# Reading a minibinder's interface with a cellobiose transporter subunit

The target, subunit IIB of a PTS cellobiose transporter from Heyndrickxia: MQLAFLFDFFHLQAEKNRNKSKTFSNYNESVKKRQEESIMGDEKIRILLVCSAGMSTSLLMEKMQNSARDRGINAEVMAMSSTEADKFLTKEHVDVLLLGPQVRYMKKKYEKTLAKTDIPLAVIDMKDYGKMNGEKVLDAALQLVNAGK

The starting binder, an 84-residue minibinder: DEEDEEDGEDGGEDLSYMSREMRVLYRASNVLDRVEAEYKARYGASEAVEDMFQDYSKRVWEAVEAGDYARVRELKAEVRALLN

Co-folded model of the target and the binder:
């Protein structure tokens, strides 16, 4: 769906010399609105990491946040236990939920919790977690968000 | 007292960058995944089968969190025995 809008935008740009009609004016308003929606990506992308209290994800969270800042991505990375996340999700929106590999056994639980939402869910790759590769984990989160959800 | 001799579980990769807890969890998770796949191939997939392996995964993590690596070895042996 998003790709179809991009094709329409590029196609209409190539054809702009053929028209000075009201249709072109309406198209420009639609394109401007869509560009503003992309710029409204100023709304933070809220990434929730669910982790175990017995293992620290603070370093991974910090590295993801640093990567986002260095790349100019408006993202907020939050990490909390399953108990805290359950309460948080009743009151707050997130754009993607990532499970730490230690709590991968909770995947079915969160599939049910998120079943009526369009929030994507994934388990963090154990090697990326072990390396504290915040850039790769952030990329995986953003890819899930951007996959039309 | 890790079970470092189960090479197929880690794919033969160098895991020295991981903490001991993560290496133990990684290796145990590979055992669970391998046994679950074979178990489902032999006996069929079901909610009950998935719940059983989810419970093993939870118990493995609890043992790792407690530093009870002997318990992790016991759980891995129980899981392997499901294929007997």
């Amino acid at each position: 769906m998003q790709l179809a809008f991009l094709f329409d935008f590029f196609h209409l740009q190539a054809e702009k010399n053929r028209n000075k009609s009201k249709t072109f004016s309406n198209y420009n308003e639609s394109v401007k609105k869509r560009q503003e929606e992309s710029i409204m990506g100023d709304e933070k992308i809220r990434i929730l990491l669910v982790c175990s209290a017995g293992m620290s994800t603070s370093l991974l969270m910090e590295k993801m946040q640093n990567s986002a800042r260095d790349r100019g991505i408006n993202a907020e990375v939050m990490a909390m236990s399953s108990t805290e996340a359950d309460k948080f999700l009743t009151k707050e929106h997130v754009d993607v939920l990532l499970l730490g590999p230690q709590v991968r056994y909770m995947k079915k639980k969160y599939e049910k919790t998120l079943a009526k939402t369009d929030i994507p869910l994934a388990v963090i790759d154990m090697k990326d977690y072990g390396k504290m590769n915040g850039e790769k984990v952030l990329d995986a989160a953003l890819q899930l968000v951007n996959a039309g959800k | 007292d890790e079970e470092d001799e189960e090479d197929g579980e880690d794919g033969g990769e160098d895991l020295s960058y991981m903490s001991r807890e993560m290496r133990v969890l990684y290796r145990a998770s590979n055992v669970l995944d391998r046994v679950e796949a074979e178990y489902k191939a032999r006996y069929g997939a079901s909610e009950a089968v998935e719940d059983m392996f989810q419970d093993y995964s939870k118990r493995v993590w609890e043992a790792v969190e407690a530093g009870d690596y002997a318990r992790v070895r016991e759980l891995k042996a129980e899981v392997r025995a499901l294929l007997n």

The target site combines loop residues Ser52, Pro101 and Gln102 with helical residues Arg104, Tyr105, Lys108, Met126, Lys127, Tyr129, Gly130 and Lys131. The binder meets it with a loop and helices 2 and 3. However plausible they look, all structures and binding effects here are computed, not measured.

Each step changes the binder, starting from the best design so far, and is compared with that design.

## Step 1: E13D/Q54E/E65Q

The binder's loop residue Glu13 forms a salt bridge with target Lys127. On helix 3, Gln54 rests against target Tyr105 and Glu65 grazes target Ala53. What do three conservative changes do?

Prediction: Computed binding goes down sharply, and no reliable complex emerges. A shorter acid might miss the lysine, but no single change can be blamed.

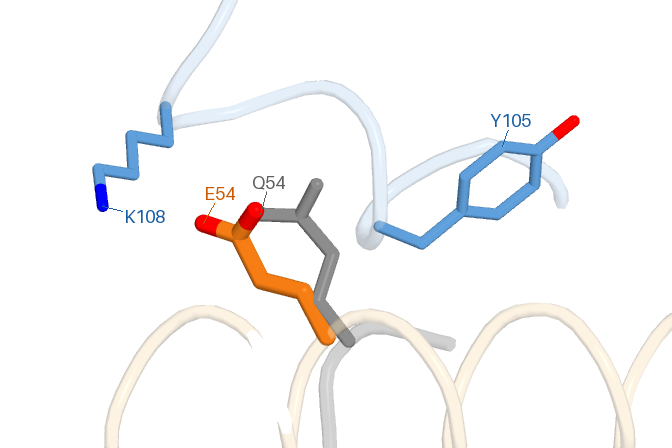
Q54E beside target Tyr105 and Lys108, with the old side chain gray, the new one orange and target residues blue. Only one of the repeated predictions is pictured each time, with dashes for its possible hydrogen bonds; the description keeps to bonds found in a majority of the models.

## Step 2: E21D/K58M

The binder's Glu21, on helix 2, has no lasting target contact, while Lys58 lies against target Tyr105. What if the acid shortens and the lysine becomes neutral?

Prediction: This is a much poorer predicted binder, with no dependable placement. Methionine keeps a long chain, so the old contacts offer little explanation.

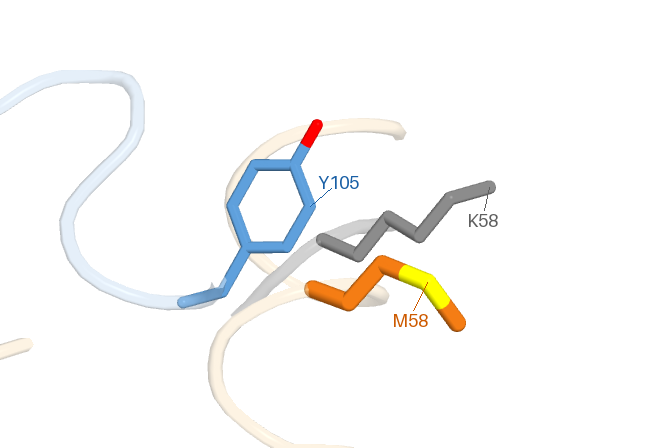
K58M next to target Tyr105.

## Step 3: S29N/K58R/W61M

The binder's Ser29, on helix 2, touches target Met126, and Lys58 meets target Tyr105. Trp61, on helix 3, hydrogen-bonds to target Ser52 and leans on target Gln102. How do their replacements fare?

Prediction: Predicted binding is weaker. Asn29 shifts to target Arg104, Arg58 keeps Tyr105, and Met61 touches Gln102 and Tyr105. Binder Glu65 takes over the bond to Ser52, but perhaps cannot compensate for losing the broad indole ring.

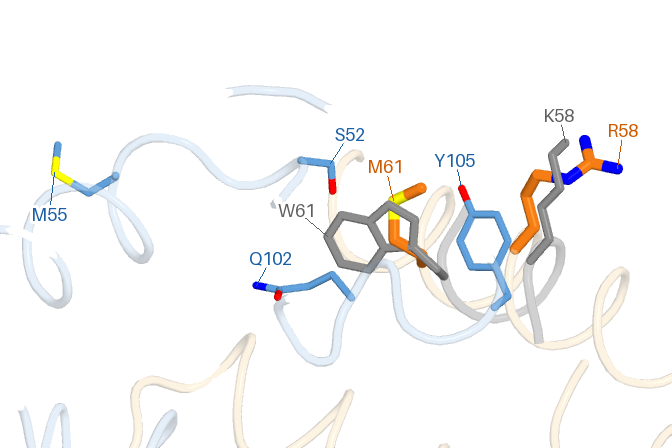
W61M and K58R among target Ser52, Met55, Gln102 and Tyr105.

## Step 4: E13R/Q54R

Binder Glu13 pairs with target Lys127, and Gln54 contacts target Tyr105. What happens with arginine at both positions?

Prediction: The pair is predicted to be severely damaging, leaving the binder's position uncertain. Added positive charge near the target's lysines is a likely cause.

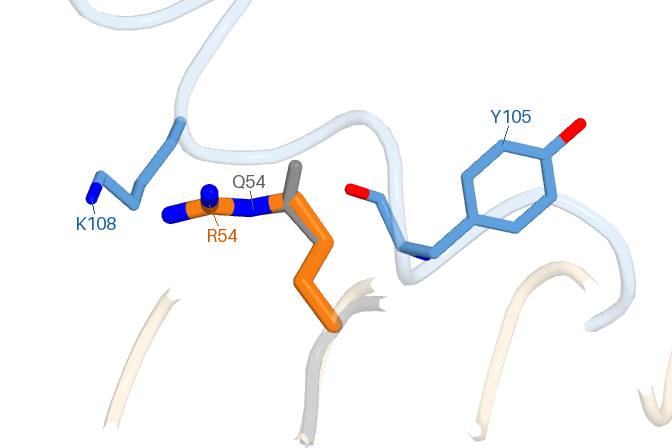
Q54R, laid onto the earlier design's pose, near target Tyr105 and Lys108.

## Step 5: M22I/Y26N/D33E

Along binder helix 2, Met22 touches target Tyr129, Tyr26 covers target Met126 and Lys127, and Asp33 pairs with target Arg104. How does this face respond to reshaping?

Prediction: The set is computed to be strongly unfavorable, and no trustworthy complex forms. Trading an aromatic ring for a small amide may remove important nonpolar surface, though either companion could contribute.

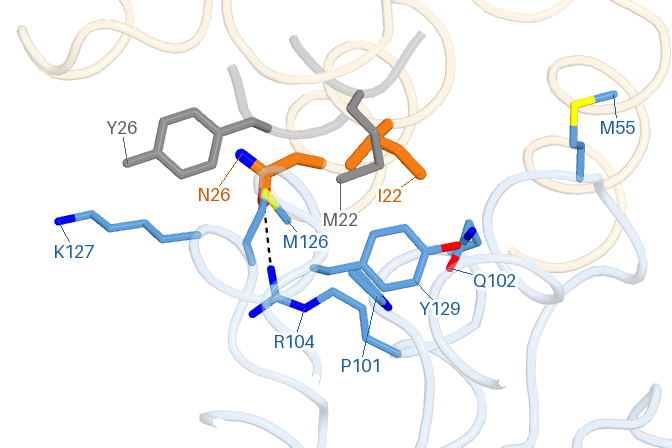
M22I and Y26N facing target residues including Met126, Lys127 and Tyr129.

## Step 6: Q54V/K58A

Binder Gln54 and Lys58, a helical turn apart, both lie against target Tyr105. What comes of making them short and nonpolar?

Prediction: Predicted binding is far weaker, with no settled arrangement. Shortening both plausibly leaves the tyrosine uncovered.

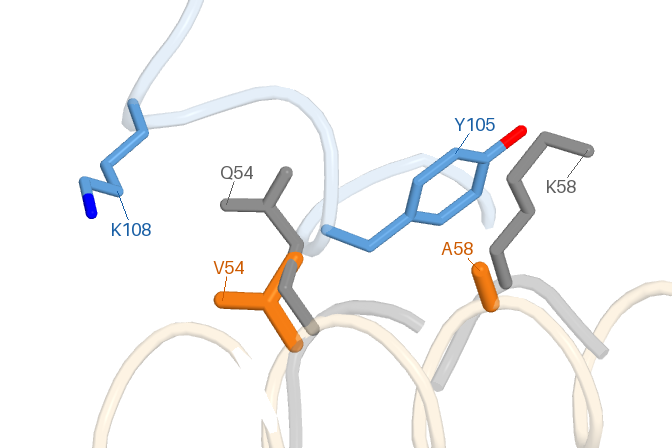
Q54V and K58A near target Tyr105 and Lys108.

## Step 7: E13R/Y17F/E65D

In the binder's loop, Glu13 pairs with target Lys127 and Tyr17 lies over target Gly130 and Lys131. Glu65 brushes target Ala53. What follows from reversing a charge, removing a hydroxyl and shortening an acid?

Prediction: Computed binding goes down steeply, without a credible docked structure. E13R is common to this loss and step 4's, suggesting repulsion from Lys127 without isolating it.

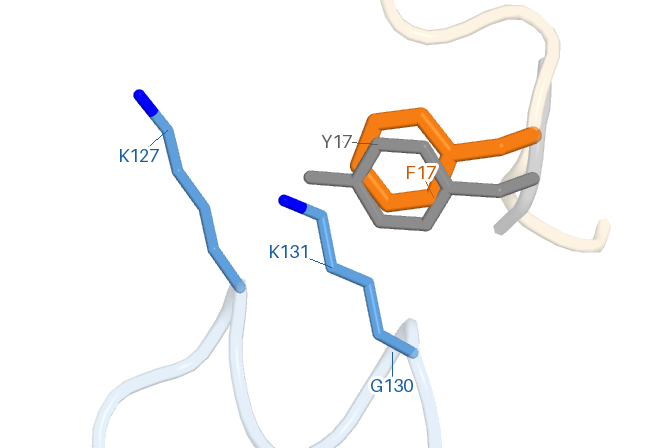
Y17F, laid onto the earlier design's pose, beside target Lys127, Gly130 and Lys131.

## Step 8: E21P/S29M

Binder Glu21 makes no steady contact, and Ser29 touches target Met126. What do proline and methionine bring to helix 2?

Prediction: The variant is a far poorer predicted binder and cannot be placed reliably. Proline lacks a backbone amide hydrogen and may disturb the helix, even without touching the target.

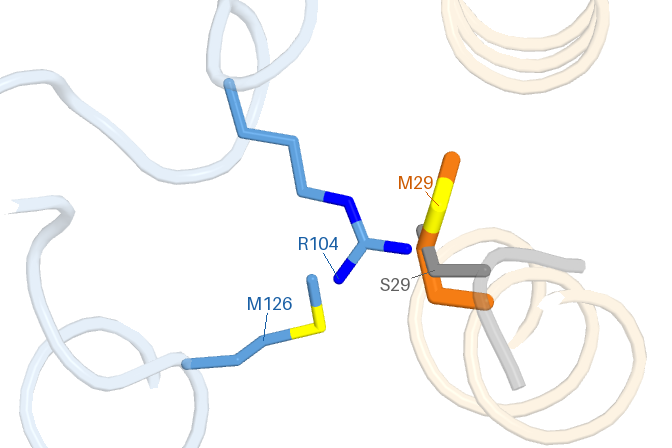
S29M near target Arg104 and Met126.

## Step 9: L15G/Y17F

The binder's Leu15 has no persistent target contact, while Tyr17 meets target Gly130 and Lys131. How does the loop take these two trims?

Prediction: They are computed to be highly unfavorable, and the binding geometry is unresolved. Glycine may loosen the loop, or the tyrosine hydroxyl may matter.

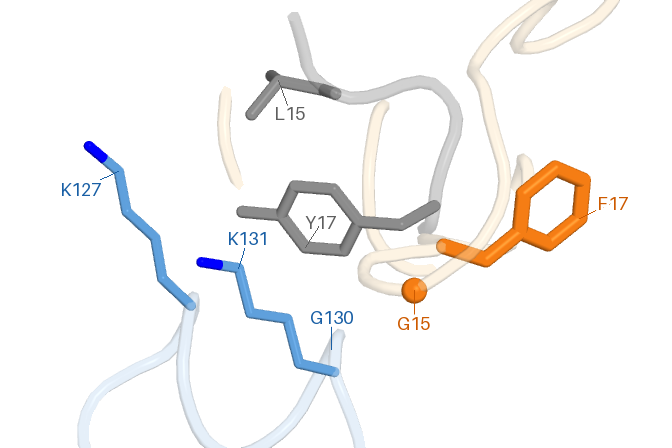
Y17F and L15G, laid onto the earlier design's pose, near target Lys127, Gly130 and Lys131.

## Step 10: E21P/S29M/D55S

Binder Ser29 meets target Met126, whereas Glu21 and helix 3's Asp55 have no regular partners on the target. What does adding D55S to step 8's pair do?

Prediction: Predicted binding is again much weaker than for the best design so far, with no reliable complex. Whatever the pair disrupts, Ser55 does not repair it.

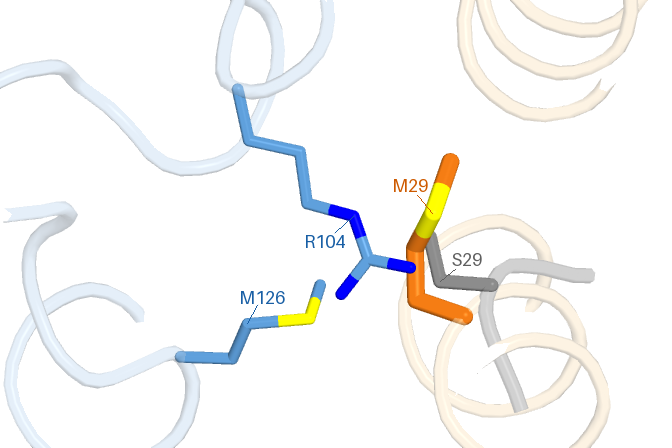
S29M alongside target Arg104 and Met126.

## Step 11: S29E/D51W/Q54W

Binder Ser29 touches target Met126. On helix 3, Asp51 forms a salt bridge with target Lys108 and Gln54 meets target Tyr105. What about an acid and two large rings?

Prediction: The combination is predicted to be very damaging, and no convincing placement results. Trp51 cannot make the salt bridge, and neighboring tryptophans may crowd the interface.

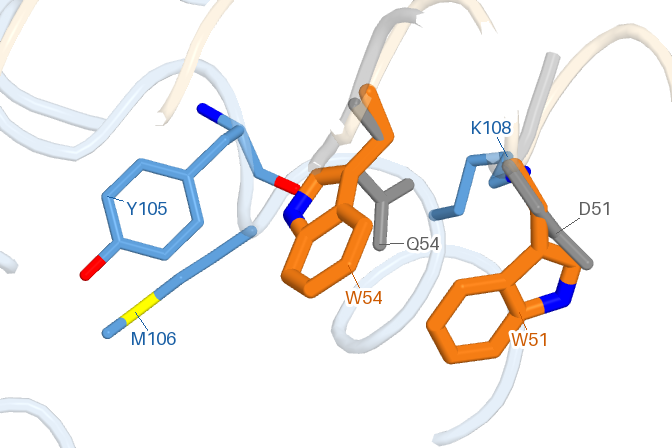
Q54W and D51W beside target Tyr105, Met106 and Lys108.

## Step 12: L25V/S57G

Leu25, on binder helix 2, contacts target Gln102 and Met126. Ser57, on helix 3, skims target Arg104 and Tyr105. What if both shrink?

Prediction: Computed binding goes down a long way, leaving no clear bound structure. Valine may fall short of leucine's partners, and glycine may destabilize its helix.

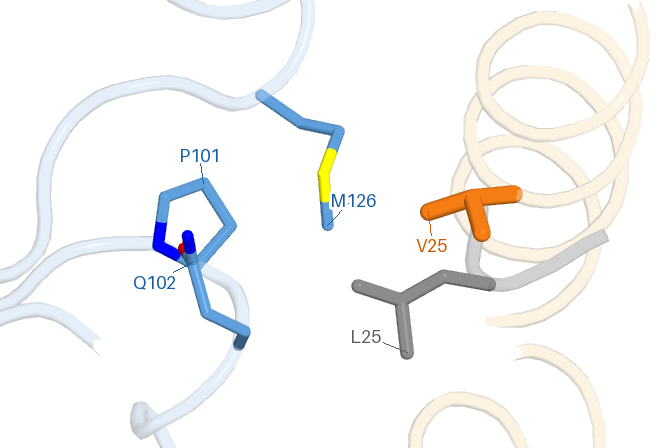
L25V facing target Pro101, Gln102 and Met126.

## Step 13: Y17D/L32E

Binder Tyr17 covers target Gly130 and Lys131, and helix 2's Leu32 just reaches target Arg104. How do two acids fare near these basic residues?

Prediction: This is a poorer predicted binder, although Glu32 gains a salt bridge with Arg104. Asp17 touches only Lys131. Binder Asp14 adds a backbone hydrogen bond to Lys131, and Met18 and Met22 reach Gly130, but Leu25 loses target Gln102. Lost packing may outweigh the new polar contacts.

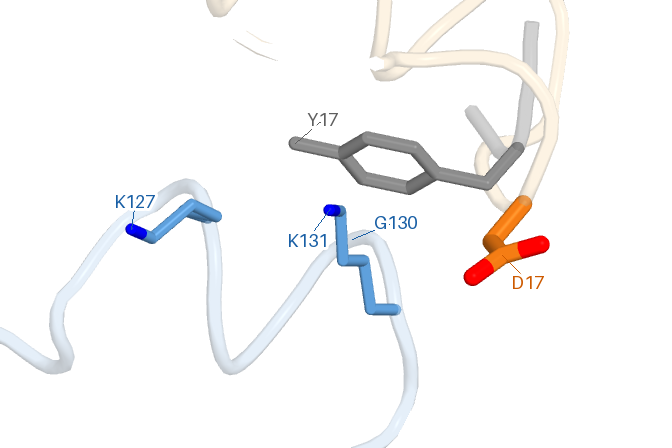
Y17D near target Lys127, Gly130 and Lys131.

## Step 14: E21M/E50I/E65F

Binder Glu21 has no stable contact, while on helix 3 Glu50 grazes target Lys108 and Glu65 grazes target Ala53. What if all three turn hydrophobic?

Prediction: The changes are computed to be very unfavorable, with no dependable complex. Those faint contacts explain little, though losing three negative charges could reduce attraction to this basic site.

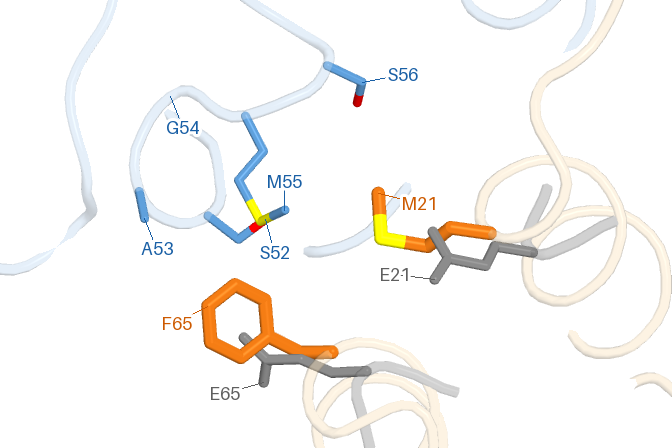
E65F and E21M, with target Ser52, Ala53, Gly54, Met55 and Ser56.

## Step 15: S29R/E47Q/E50D

Binder Ser29 touches target Met126. On helix 3, Glu47 forms a salt bridge with target Lys108, which Glu50 only brushes. What does this redistribution of charge do?

Prediction: Predicted binding is much weaker, and the binder's location is uncertain. Arg29 might repel target Arg104, while Gln47 gives up an ion pair.

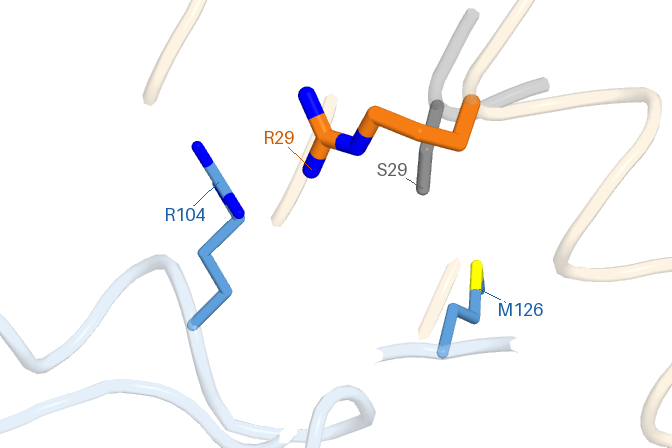
S29R next to target Arg104 and Met126.

## Step 16: L25F/S29M

Binder Leu25 contacts target Gln102 and Met126, and Ser29 also meets Met126. What happens when both grow?

Prediction: Predicted binding is stronger, and this becomes the best design so far. Phe25 keeps leucine's partners and adds target Pro101, Met29 spans target Arg104 and Met126, and binder Met22 gains Gln102. Fuller nonpolar packing is the likely reason. Since S29M also appeared in steps 8 and 10, suspicion there falls more on E21P.

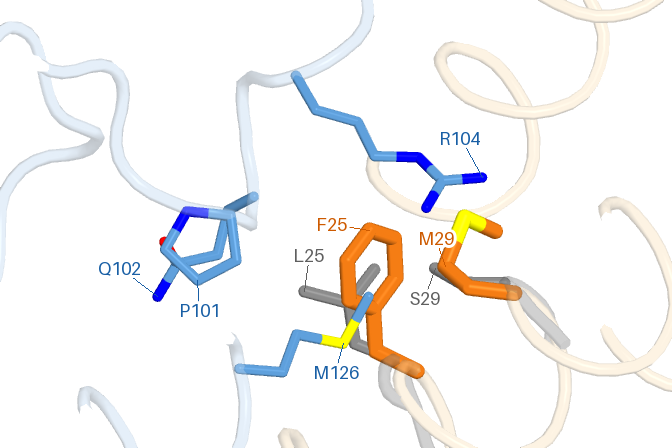
L25F and S29M against target Pro101, Gln102, Arg104 and Met126.

## Step 17: M29A/Q54E/V64I

Binder Met29 now touches target Arg104 and Met126. Gln54 rests on target Tyr105 and hydrogen-bonds to its backbone, while helix 3's Val64 has no steady target contact. How does this trio compare?

Prediction: It is predicted to be advantageous, and all three changes join Phe25 in the best design so far. Ala29 keeps only Met126, and Ile64 stays off the interface. Glu54 loses the backbone bond but contacts both Tyr105 and target Lys108. Binder Glu50 replaces Glu47 as that lysine's salt-bridge partner, and Trp61 and Glu65 gain hydrogen bonds to target Ser52. This reorganized polar network may explain the gain. Evidently Q54E, also present in step 1, can suit the site in another context.

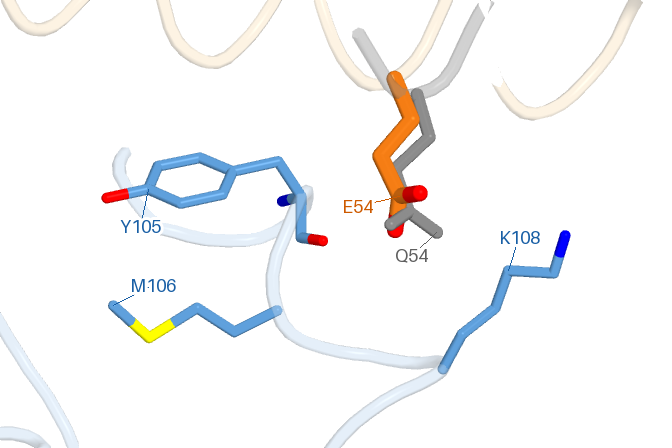
Q54E beside target Tyr105, Met106 and Lys108.

## Step 18: A29M/E50D/V60I

Binder Ala29 touches target Met126, Glu50 pairs with target Lys108, and helix 3's Val60 makes no lasting contact. What if methionine returns, the acid shortens and the valine grows?

Prediction: The set is predicted to be tolerated, with about the same outcome, and is not carried forward. Met29 regains target Arg104 and Ile60 stays clear of the target. Asp50 only grazes Lys108, and binder Glu65 loses its bond to target Ser52. Gains and losses may cancel.

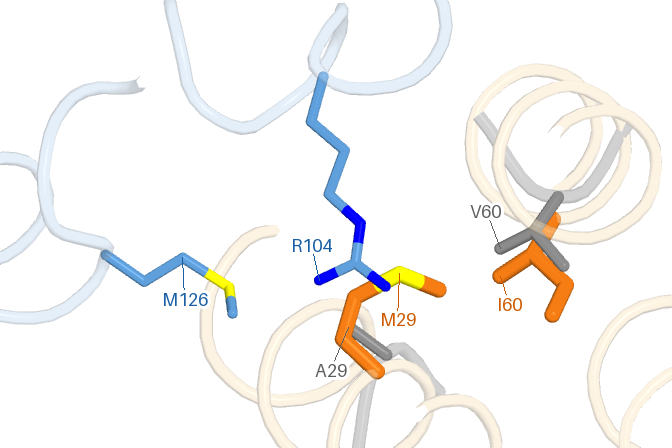
A29M and V60I, with target Arg104 and Met126.

## Step 19: M18Y/A29D/L32E

The binder's loop residue Met18 lies against target Lys127, Ala29 touches target Met126, and Leu32 skims target Arg104. What do a ring and two acids offer?

Prediction: Computed binding goes down sharply. Asp29 keeps Met126 and forms a salt bridge with Arg104, which Glu32 hardly reaches. Tyr18 moves to target Gly130 and Lys131, and binder Glu13 gains contacts with both loop-facing lysines, but Tyr17 loses Gly130 and Met22 loses Met126. Displaced packing, or charge beside Met126, may cost more than the new ion pairs repay.

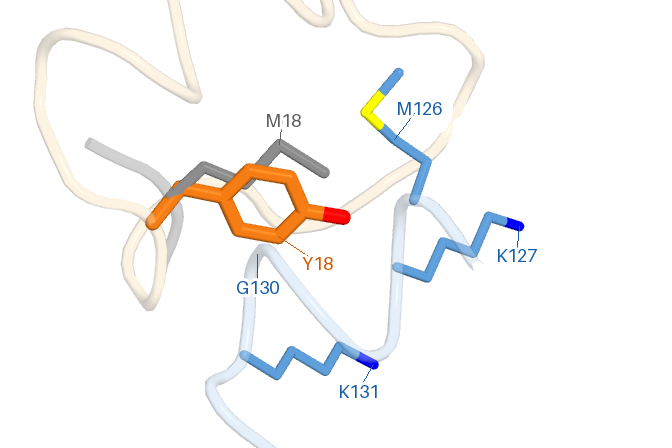
M18Y near target Met126, Lys127, Gly130 and Lys131.

## The resulting design

The best design overall comes from step 17 and carries L25F/S29A/Q54E/V64I. It is a far better predicted binder than the start, with a confidently modelled interface.

Its sequence: DEEDEEDGEDGGEDLSYMSREMRVFYRAANVLDRVEAEYKARYGASEAVEDMFEDYSKRVWEAIEAGDYARVRELKAEVRALLN

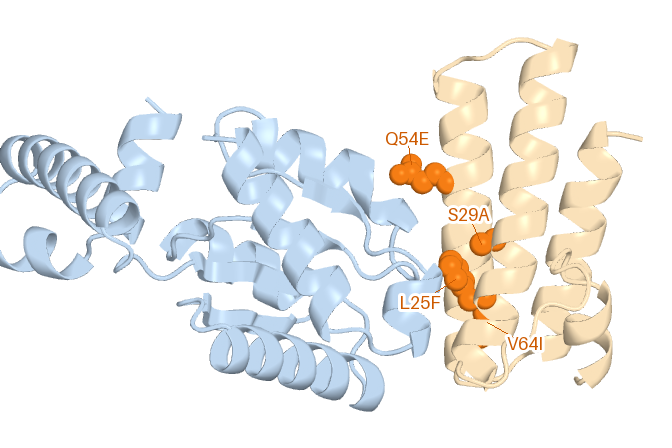
The whole final complex, with the target pale blue, the binder pale orange and side chains that differ from the start as orange spheres.

## What does this target want?

Changes always came in groups, so preferences at single positions are inferences.

The predictions favor a nonpolar face on binder helix 2. Met22, Phe25 and Tyr26 together cover target Pro101, Gln102, Met126, Lys127 and Tyr129, and position 29 accepts alanine or methionine. In the binder's loop, Tyr17 lies over target Gly130 and Lys131, with Met18 against Lys127. On helix 3, long side chains, Glu54 and Lys58, flank target Tyr105, while Trp61 covers target Gln102 and shares hydrogen bonding to Ser52 with Glu65.

They also favor acids opposite the target's basic residues: binder Glu13 for Lys127, Asp33 for Arg104, and Glu50 and Asp51 for Lys108.

They disfavor arginine at binder positions 13, 29 and 54, shrinking the aromatic contacts, and proline or glycine within the helices. Extra acids at 17, 29 or 32 appeared only in poorer predicted binders, so a new salt bridge seems a bad trade when existing packing is lost.